The target is the bacterial cell division protein ZapA.

Target sequence: MKHISYSFSDSDIEVILFTLTVFPSLELEETEAQAAINLQCCRSAGEKLIKRRTDIAPNEFRVIYASLHAAQLINQGELETDTETKKKCTGYLFTINKLVSIFDKQMS

Starting binder: NKKRKKLSKADQKEVEELEKELDILFAILFSMKKSDPNHPIIQKKIQAAFPRYFELLKKTVKSN

Computed backbone of the complex, before any changes:
């Protein structure tokens, strides 16, 4: 996976942290083992973002990207979730779309 | 860097308890059918615990 060169603002980090708390509950993985790995990555990615660490691992960037994309799909009505989660995703619509676009470009 | 803070003993204990709670809640969630009437109850507990875990971690980088 390519290194992400974008510098996250405080508001970016808040949105990413929210999506990291949601993603494991969506249960999109094919196996429980993969879901447990992704959960651990969500926790470690969140800790590194909070601490503004520069050593975010490729697996951690993958779950950040997946979490943002899942939130985008929730906003688009393509992925089901509870009403409260969807309301929060809608509140972050602009930042979610911006960040997904950044990850799309840097992953290509 | 002196901007980082160690958590209080009480906060560190709570972080450790939340980590264990999240491990248990997600193990339960991953093992149950989505049609289980307890599935939304487990999700609600996660929705309270997981953001609180991150909020405690934020204390290591902010004055409070």
């Amino acid at each position: 996976m390519k290194h992400i060169s974008y510098s996250f603002s405080d508001s970016d980090i808040e949105v990413i942290l929210f999506t990291l708390t949601v993603f494991p509950s969506l249960e999109l993985e094919e196996t429980e083992a993969q879901a447990a790995i992704n959960l651990q990555c969500c926790r470690s990615a969140g800790e590194k973002l909070i601490k503004r660490r520069t050593d975010i691992a490729p697996n951690e960037f993958r779950v950040i990207y997946a979490s943002l994309h899942a939130a985008q799909l929730i906003n688009q009505g393509e992925l089901e979730t509870d009403t409260e989660t969807k309301k929060k995703c809608t509140g972050y619509l602009f930042t979610i779309n911006k960040l997904v676009s950044i990850f799309d470009k840097q992953m290509s | 860097n002196k901007k980082r803070k160690k958590l209080s003993k009480a906060d560190q204990k709570e972080v450790e308890e939340l980590e264990k709670e999240l491990d248990i809640l997600f193990a339960i969630l991953f093992s149950m059918k989505k049609s289980d009437p307890n599935h939304p109850i487990i999700q609600k507990k996660i929705q309270a615990a997981f953001p609180r875990y991150f909020e405690l971690l934020k204390k290591t980088v902010k004055s409070n």

The structures and binding effects described here may be plausible, but all are computed and none is measured.

The first step, Y53F in the binder's second helix, is predicted to weaken binding. Tyrosine only grazes the target's R43, whereas phenylalanine rests against it, and binder F54 picks up target L20. Those added contacts don't explain the loss. The starting design remains the running best.

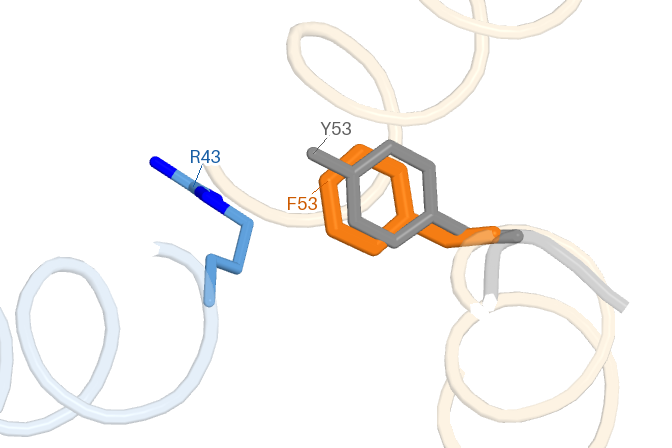
Y53F beside target R43, with the old side chain in gray, the new one in orange and target residues in blue. In every panel, a dashed line is a polar contact in that particular model; only those that persist from model to model count as bonds in the text.

D23T, in the first helix, is predicted to weaken binding greatly. Aspartate forms a salt bridge with target R43, but threonine hardly reaches that arginine, and the binder shifts. Losing a firm hold on R43 is the likely cause, and D23 stays.

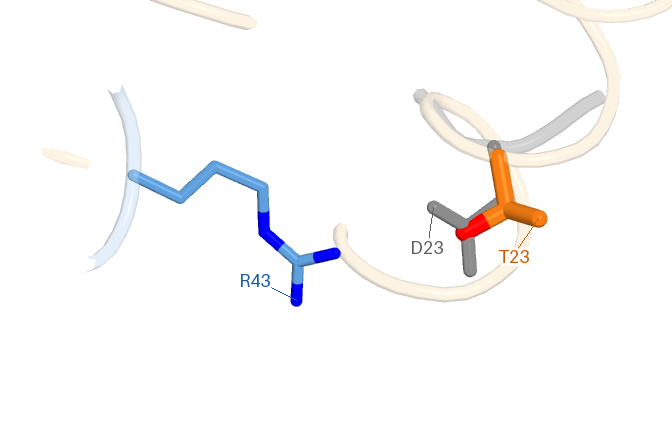
D23T next to target R43.

With D23S, predicted binding again weakens sharply. The model finds no reliable placement for the binder, so there are no new contacts to inspect. Serine, like threonine, is short and neutral, and probably cannot replace the aspartate's link to R43.

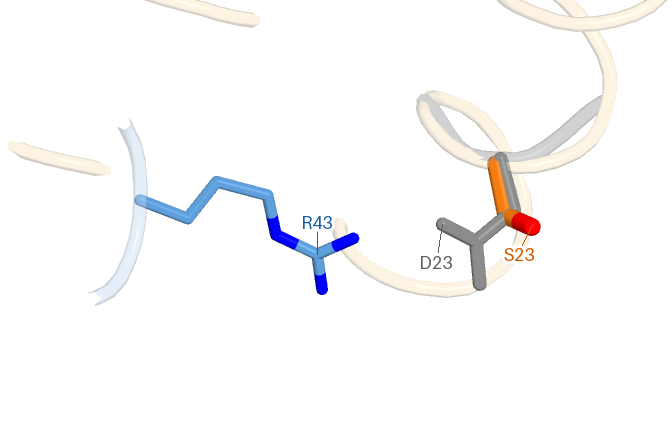
D23S and target R43, with the variant overlaid on the earlier design's pose.

K58P, in the second helix, is predicted to weaken binding severely. Lysine pairs with target E14 and lies against target I50, while the proline variant has no dependable docked position. Proline removes the charge and lacks the backbone NH that a helix uses for hydrogen bonding, so it may also distort this segment.

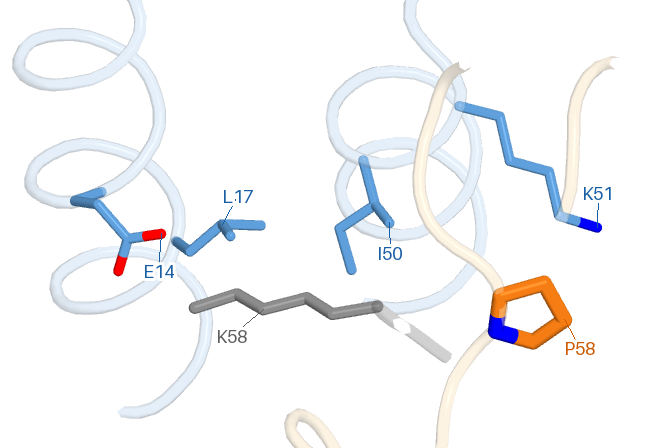
K58P overlaid on the earlier design's pose, near target E14, L17, I50 and K51.

Next, F30W in the first helix is predicted to strengthen binding. Phenylalanine touches target E27, E32 and A35, and tryptophan keeps these while extending to target E29 and T31. The larger ring plausibly covers more of this loop and the adjoining helix. Elsewhere, binder Q47 gains a hydrogen bond to target S25, and binder F54 reaches target L20. This design becomes the running best.

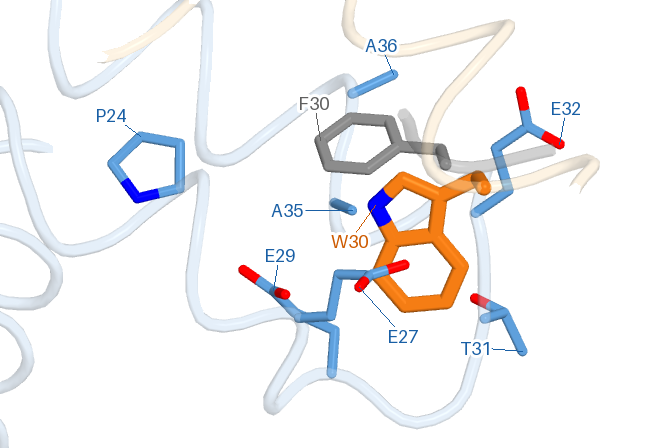
F30W among target E27, E29, T31, E32 and A35.

One helical turn away, F26L is predicted to strengthen binding further. Leucine retains phenylalanine's contacts with target P24 and L39 and adds A35 and A36. Binder W30 now reaches target E30, and binder I46 and Q47 settle against target S25. The smaller side chain seems to fit this nonpolar patch better, perhaps letting its neighbors move closer. The running best now carries L26 and W30.

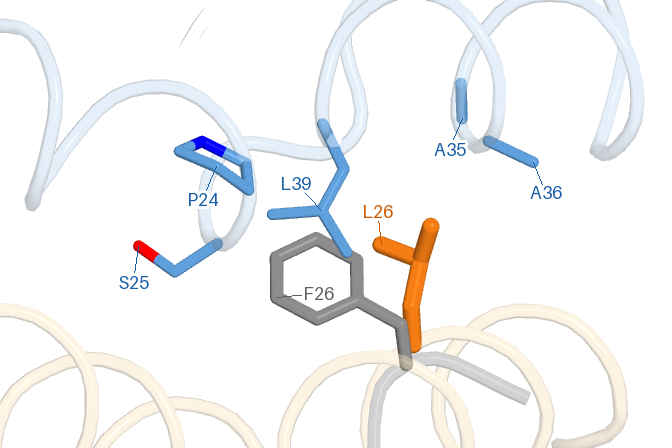
F26L with target P24, A35, A36 and L39.

L26I is predicted to weaken binding by a wide margin. Isoleucine keeps target A36 and L39 but trades P24 and A35 for Q40. The binder moves, and its L29 and W30 both leave target E27. Unlike leucine and phenylalanine, isoleucine branches right next to the backbone, so shape is the likely problem. Leucine stays.

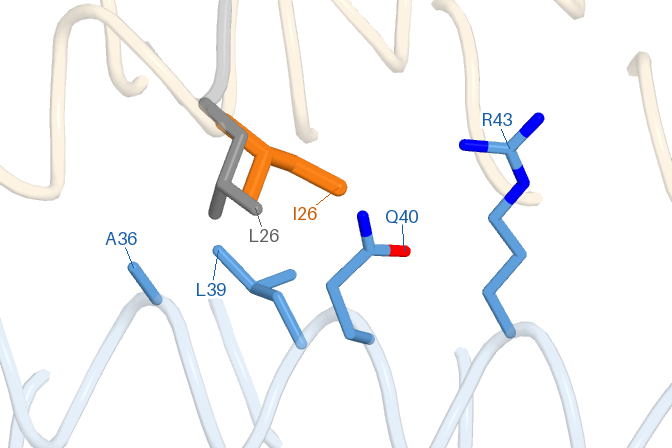
L26I near target A36, L39, Q40 and R43, with the old binder overlaid on the new pose.

D23Y leaves predicted binding about the same. The salt bridge goes, but tyrosine lies against target L39 and R43 and hydrogen-bonds to R43 and to Q40, including its backbone. Binder E19 takes up a salt bridge with R43, and binder Y53 hydrogen-bonds to it. Position 23 evidently can do without a charge, perhaps so long as R43 stays well engaged. The running best keeps D23.

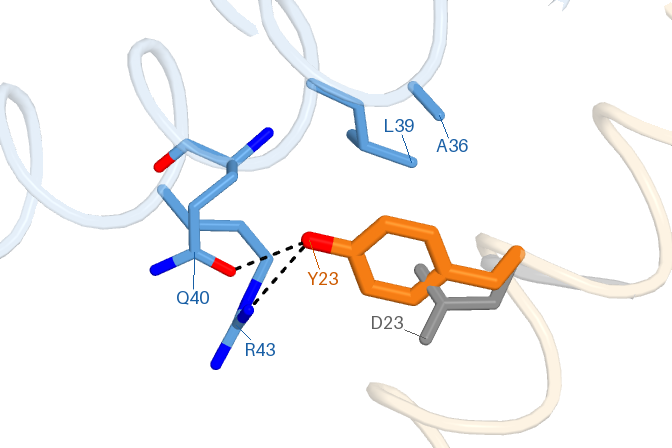
D23Y with target L39, Q40 and R43.

The mutation L29K, in the first helix, is predicted to weaken binding. Leucine sits against target S25 and E27, while lysine makes a salt bridge with E27 and a hydrogen bond to the S25 backbone. Binder Q47 gains a hydrogen bond to target D82, but binder L26 loses target P24, and binder Q43 and I46 lose contacts with S25. The new polar bonds apparently don't repay the disturbed packing, so L29 stays.

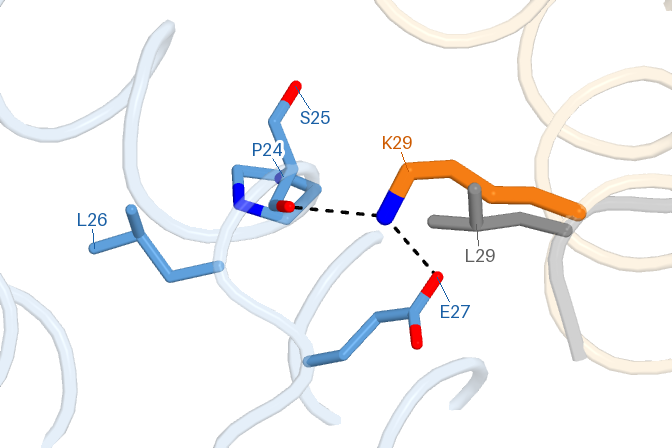
L29K beside target P24, S25, L26 and E27.

Reversing an earlier mutation with W30F is predicted to weaken binding substantially. The binder shifts, and the ring leaves the target's E27 to A35 stretch for A36, I37 and Q40. Binder L26 also loses target P24, A35 and A36. Phenylalanine sat by E27 in the starting design, so this suggests that the benefit of L26 depends on having W30 beside it. Tryptophan is kept.

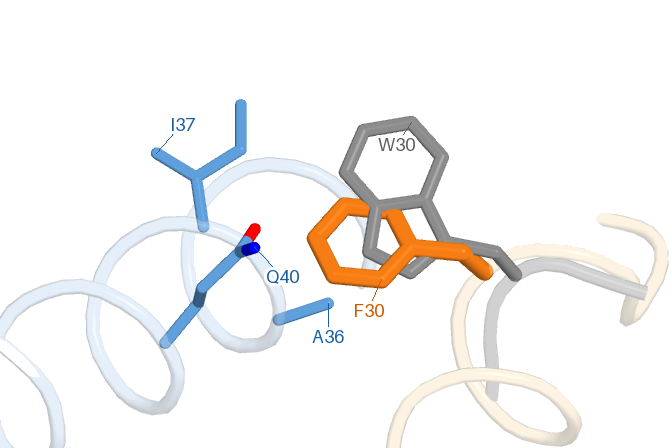
W30F near target A36, I37 and Q40, with the old binder overlaid on the new pose.

For K58L, the prediction is much weaker binding. In the running best, lysine touches target I50 but no longer bridges to E14. Leucine keeps I50 and adds target L17, yet the binder moves and its L26 loses target P24, A35 and A36. The local contacts don't explain this, though a new nonpolar contact might favor a poorer overall placement. K58 stays.

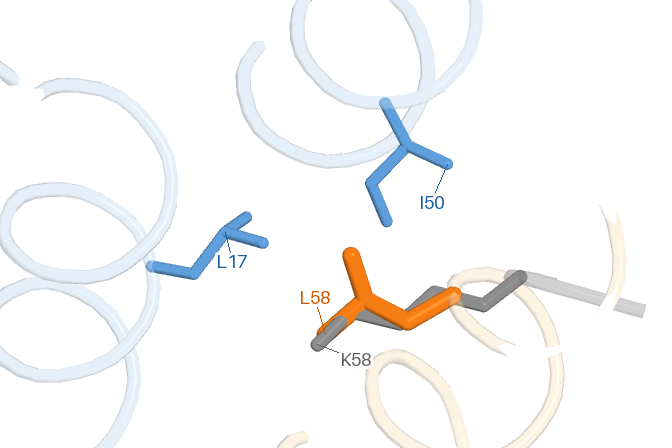
K58L with target L17 and I50.

E19Y, in the first helix, is predicted to make little difference to binding. Glutamate rests against target R43. Tyrosine does too, adding a hydrogen bond to target Q40 and another from its own backbone to R43. These probably exposed bonds may be worth little more than the bonds to water they replace. The running best retains E19.

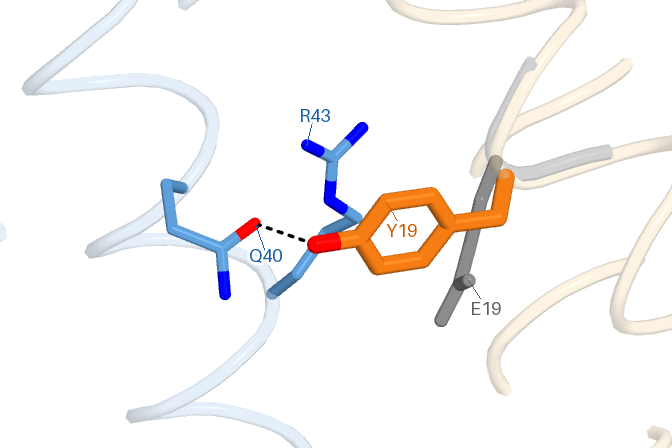
E19Y next to target Q40 and R43.

Back at binder position 29, L29N is predicted to weaken binding. Asparagine touches and hydrogen-bonds to target E27 but gives up leucine's contact with S25. Taken with the lysine result, this suggests that nonpolar coverage of this spot matters more than a polar bond to E27. Leucine stays.

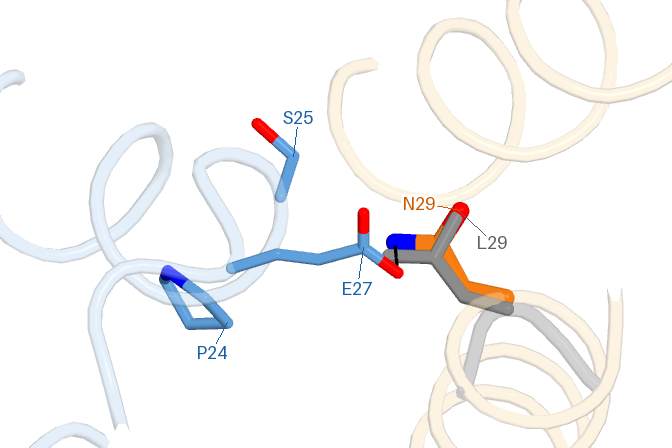
L29N beside target P24, S25 and E27.

Predicted binding is essentially unchanged by V61A, in the binder's C-terminal loop. Valine touches target I50 and K51, whereas alanine only brushes I50. These peripheral contacts appear to contribute little, and the running best keeps V61.

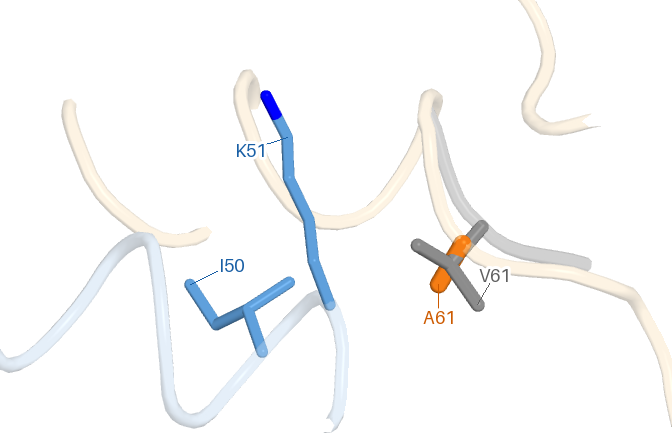
V61A near target I50 and K51.

K44Q, in the second helix, is also predicted to leave binding much as it is. Lysine scarcely meets target D82, and glutamine has no consistent partner, so there is probably little to lose. Binder Q47 gains a hydrogen bond to target T85 without evident benefit, and the mutation is not carried forward.

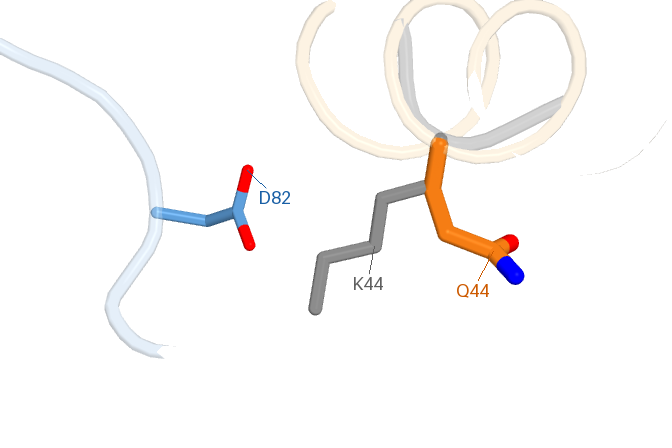
K44Q near target D82.

A turn along the same helix, Q47K is predicted to weaken binding markedly. Glutamine lies against target S25 and hydrogen-bonds to it. Lysine instead reaches the backbone of target F23 and touches L39. The binder shifts, its L26 losing target P24 and A35 and its L29 losing S25. A longer, charged side chain seems poorly suited to this largely nonpolar area, so Q47 stays.

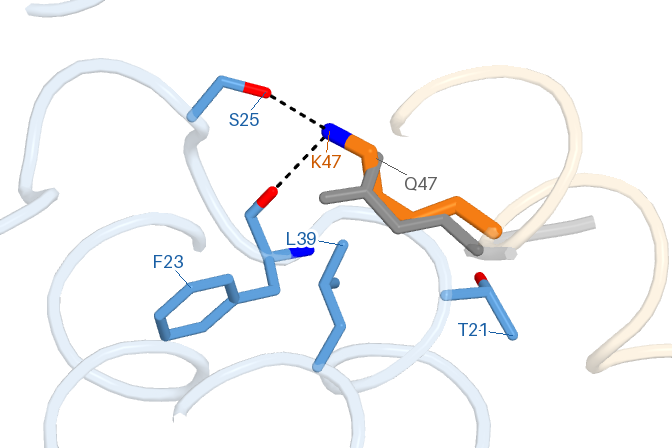
Q47K among target T21, F23, S25 and L39, with the old binder overlaid on the new pose.

Much weaker binding is predicted for F50Q, also in the second helix. Phenylalanine nestles among target L20, T21, P24, L39, C42 and R43. Glutamine manages only contact with T21 and a hydrogen bond to the L20 backbone, and binder L26 loses target P24. A polar amide probably cannot replace a ring filling this mostly hydrophobic pocket. F50 is retained.

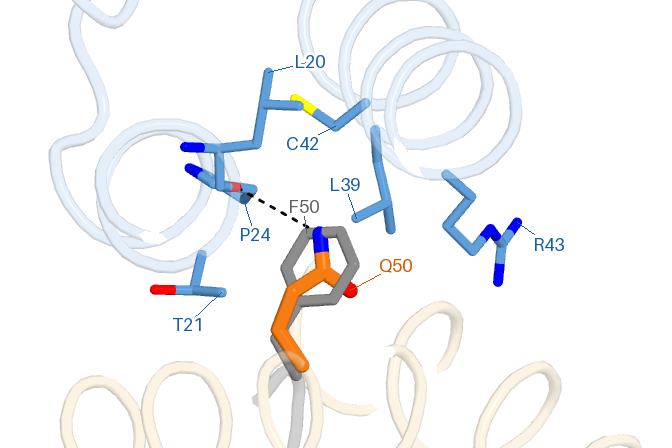
F50Q with target L20, T21, P24, L39, C42 and R43.

R4E, in the binder's N-terminal loop, has no appreciable predicted effect on binding. Both side chains touch target K51, and glutamate adds a salt bridge to it, while binder L57 loses target I50. The changes may cancel, or a charge pair on a loop at the rim may simply count for little. R4 stays.

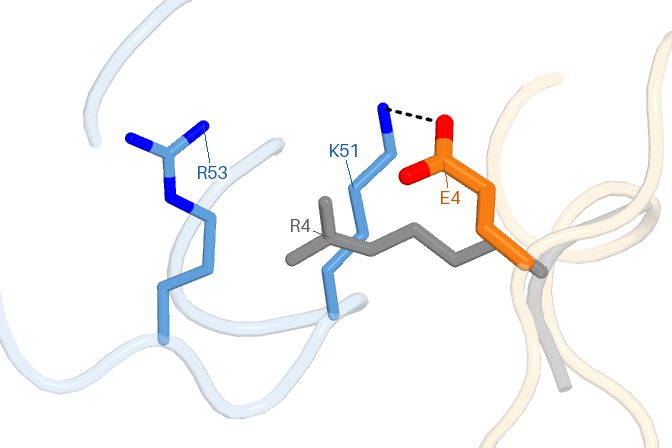
R4E beside target K51 and R53.

F54K, in the second helix, is predicted to weaken binding drastically. Phenylalanine sits among target L17, L20, T21, G46 and I50, and with lysine the model cannot place the binder reliably. Swapping the ring for a charge presumably costs hydrophobic packing and leaves that charge without a good partner. F54 is kept.

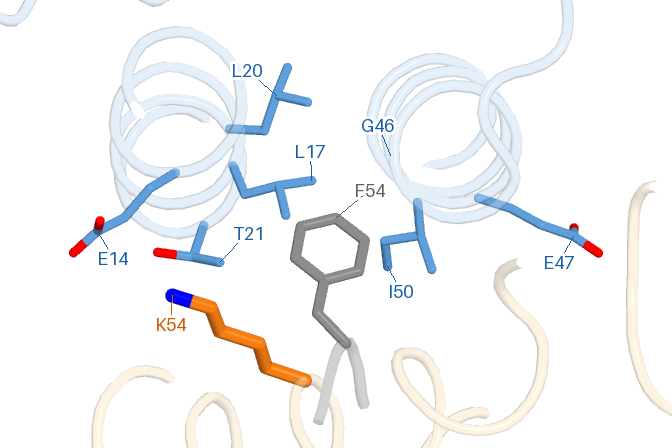
F54K overlaid on the earlier design's pose, near target L17, L20, T21, G46 and I50.

The best design overall carries F30W and F26L. It is predicted to bind far more strongly than the starting design, with a confidently modelled interface.

Final binder: NKKRKKLSKADQKEVEELEKELDILLAILWSMKKSDPNHPIIQKKIQAAFPRYFELLKKTVKSN

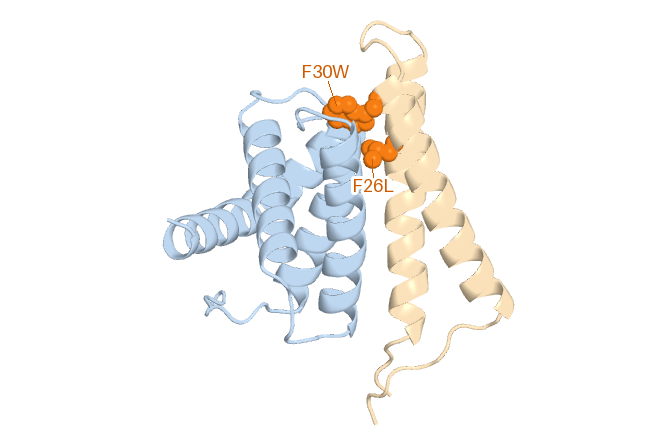
The final complex, with the target in pale blue, the binder in pale orange and the mutated side chains, L26 and W30, as orange spheres.

Against ZapA, the predictions favor a binder with a hydrophobic core of F50 and F54, filling the surface lined by target L17, L20, T21, L39, C42 and I50. On the first helix, they favor leucine at 26 against target P24, A35, A36 and L39, together with tryptophan at 30 across the loop beginning at target E27. Target S25 is best served by a nonpolar L29 and a neutral, hydrogen-bonding Q47. Binder position 23 should engage target R43, which either aspartate or tyrosine can do, and lysine is preferred at 58.

The predictions disfavor polar or charged replacements at binder positions 29, 50 and 54, short neutral side chains at 23, isoleucine at 26, a smaller ring at 30, lysine at 47, phenylalanine at 53, and proline or leucine at 58. Positions 4, 19, 44 and 61 tolerate the mutations tried, but extra hydrogen bonds or salt bridges at the rim bring no clear predicted gain.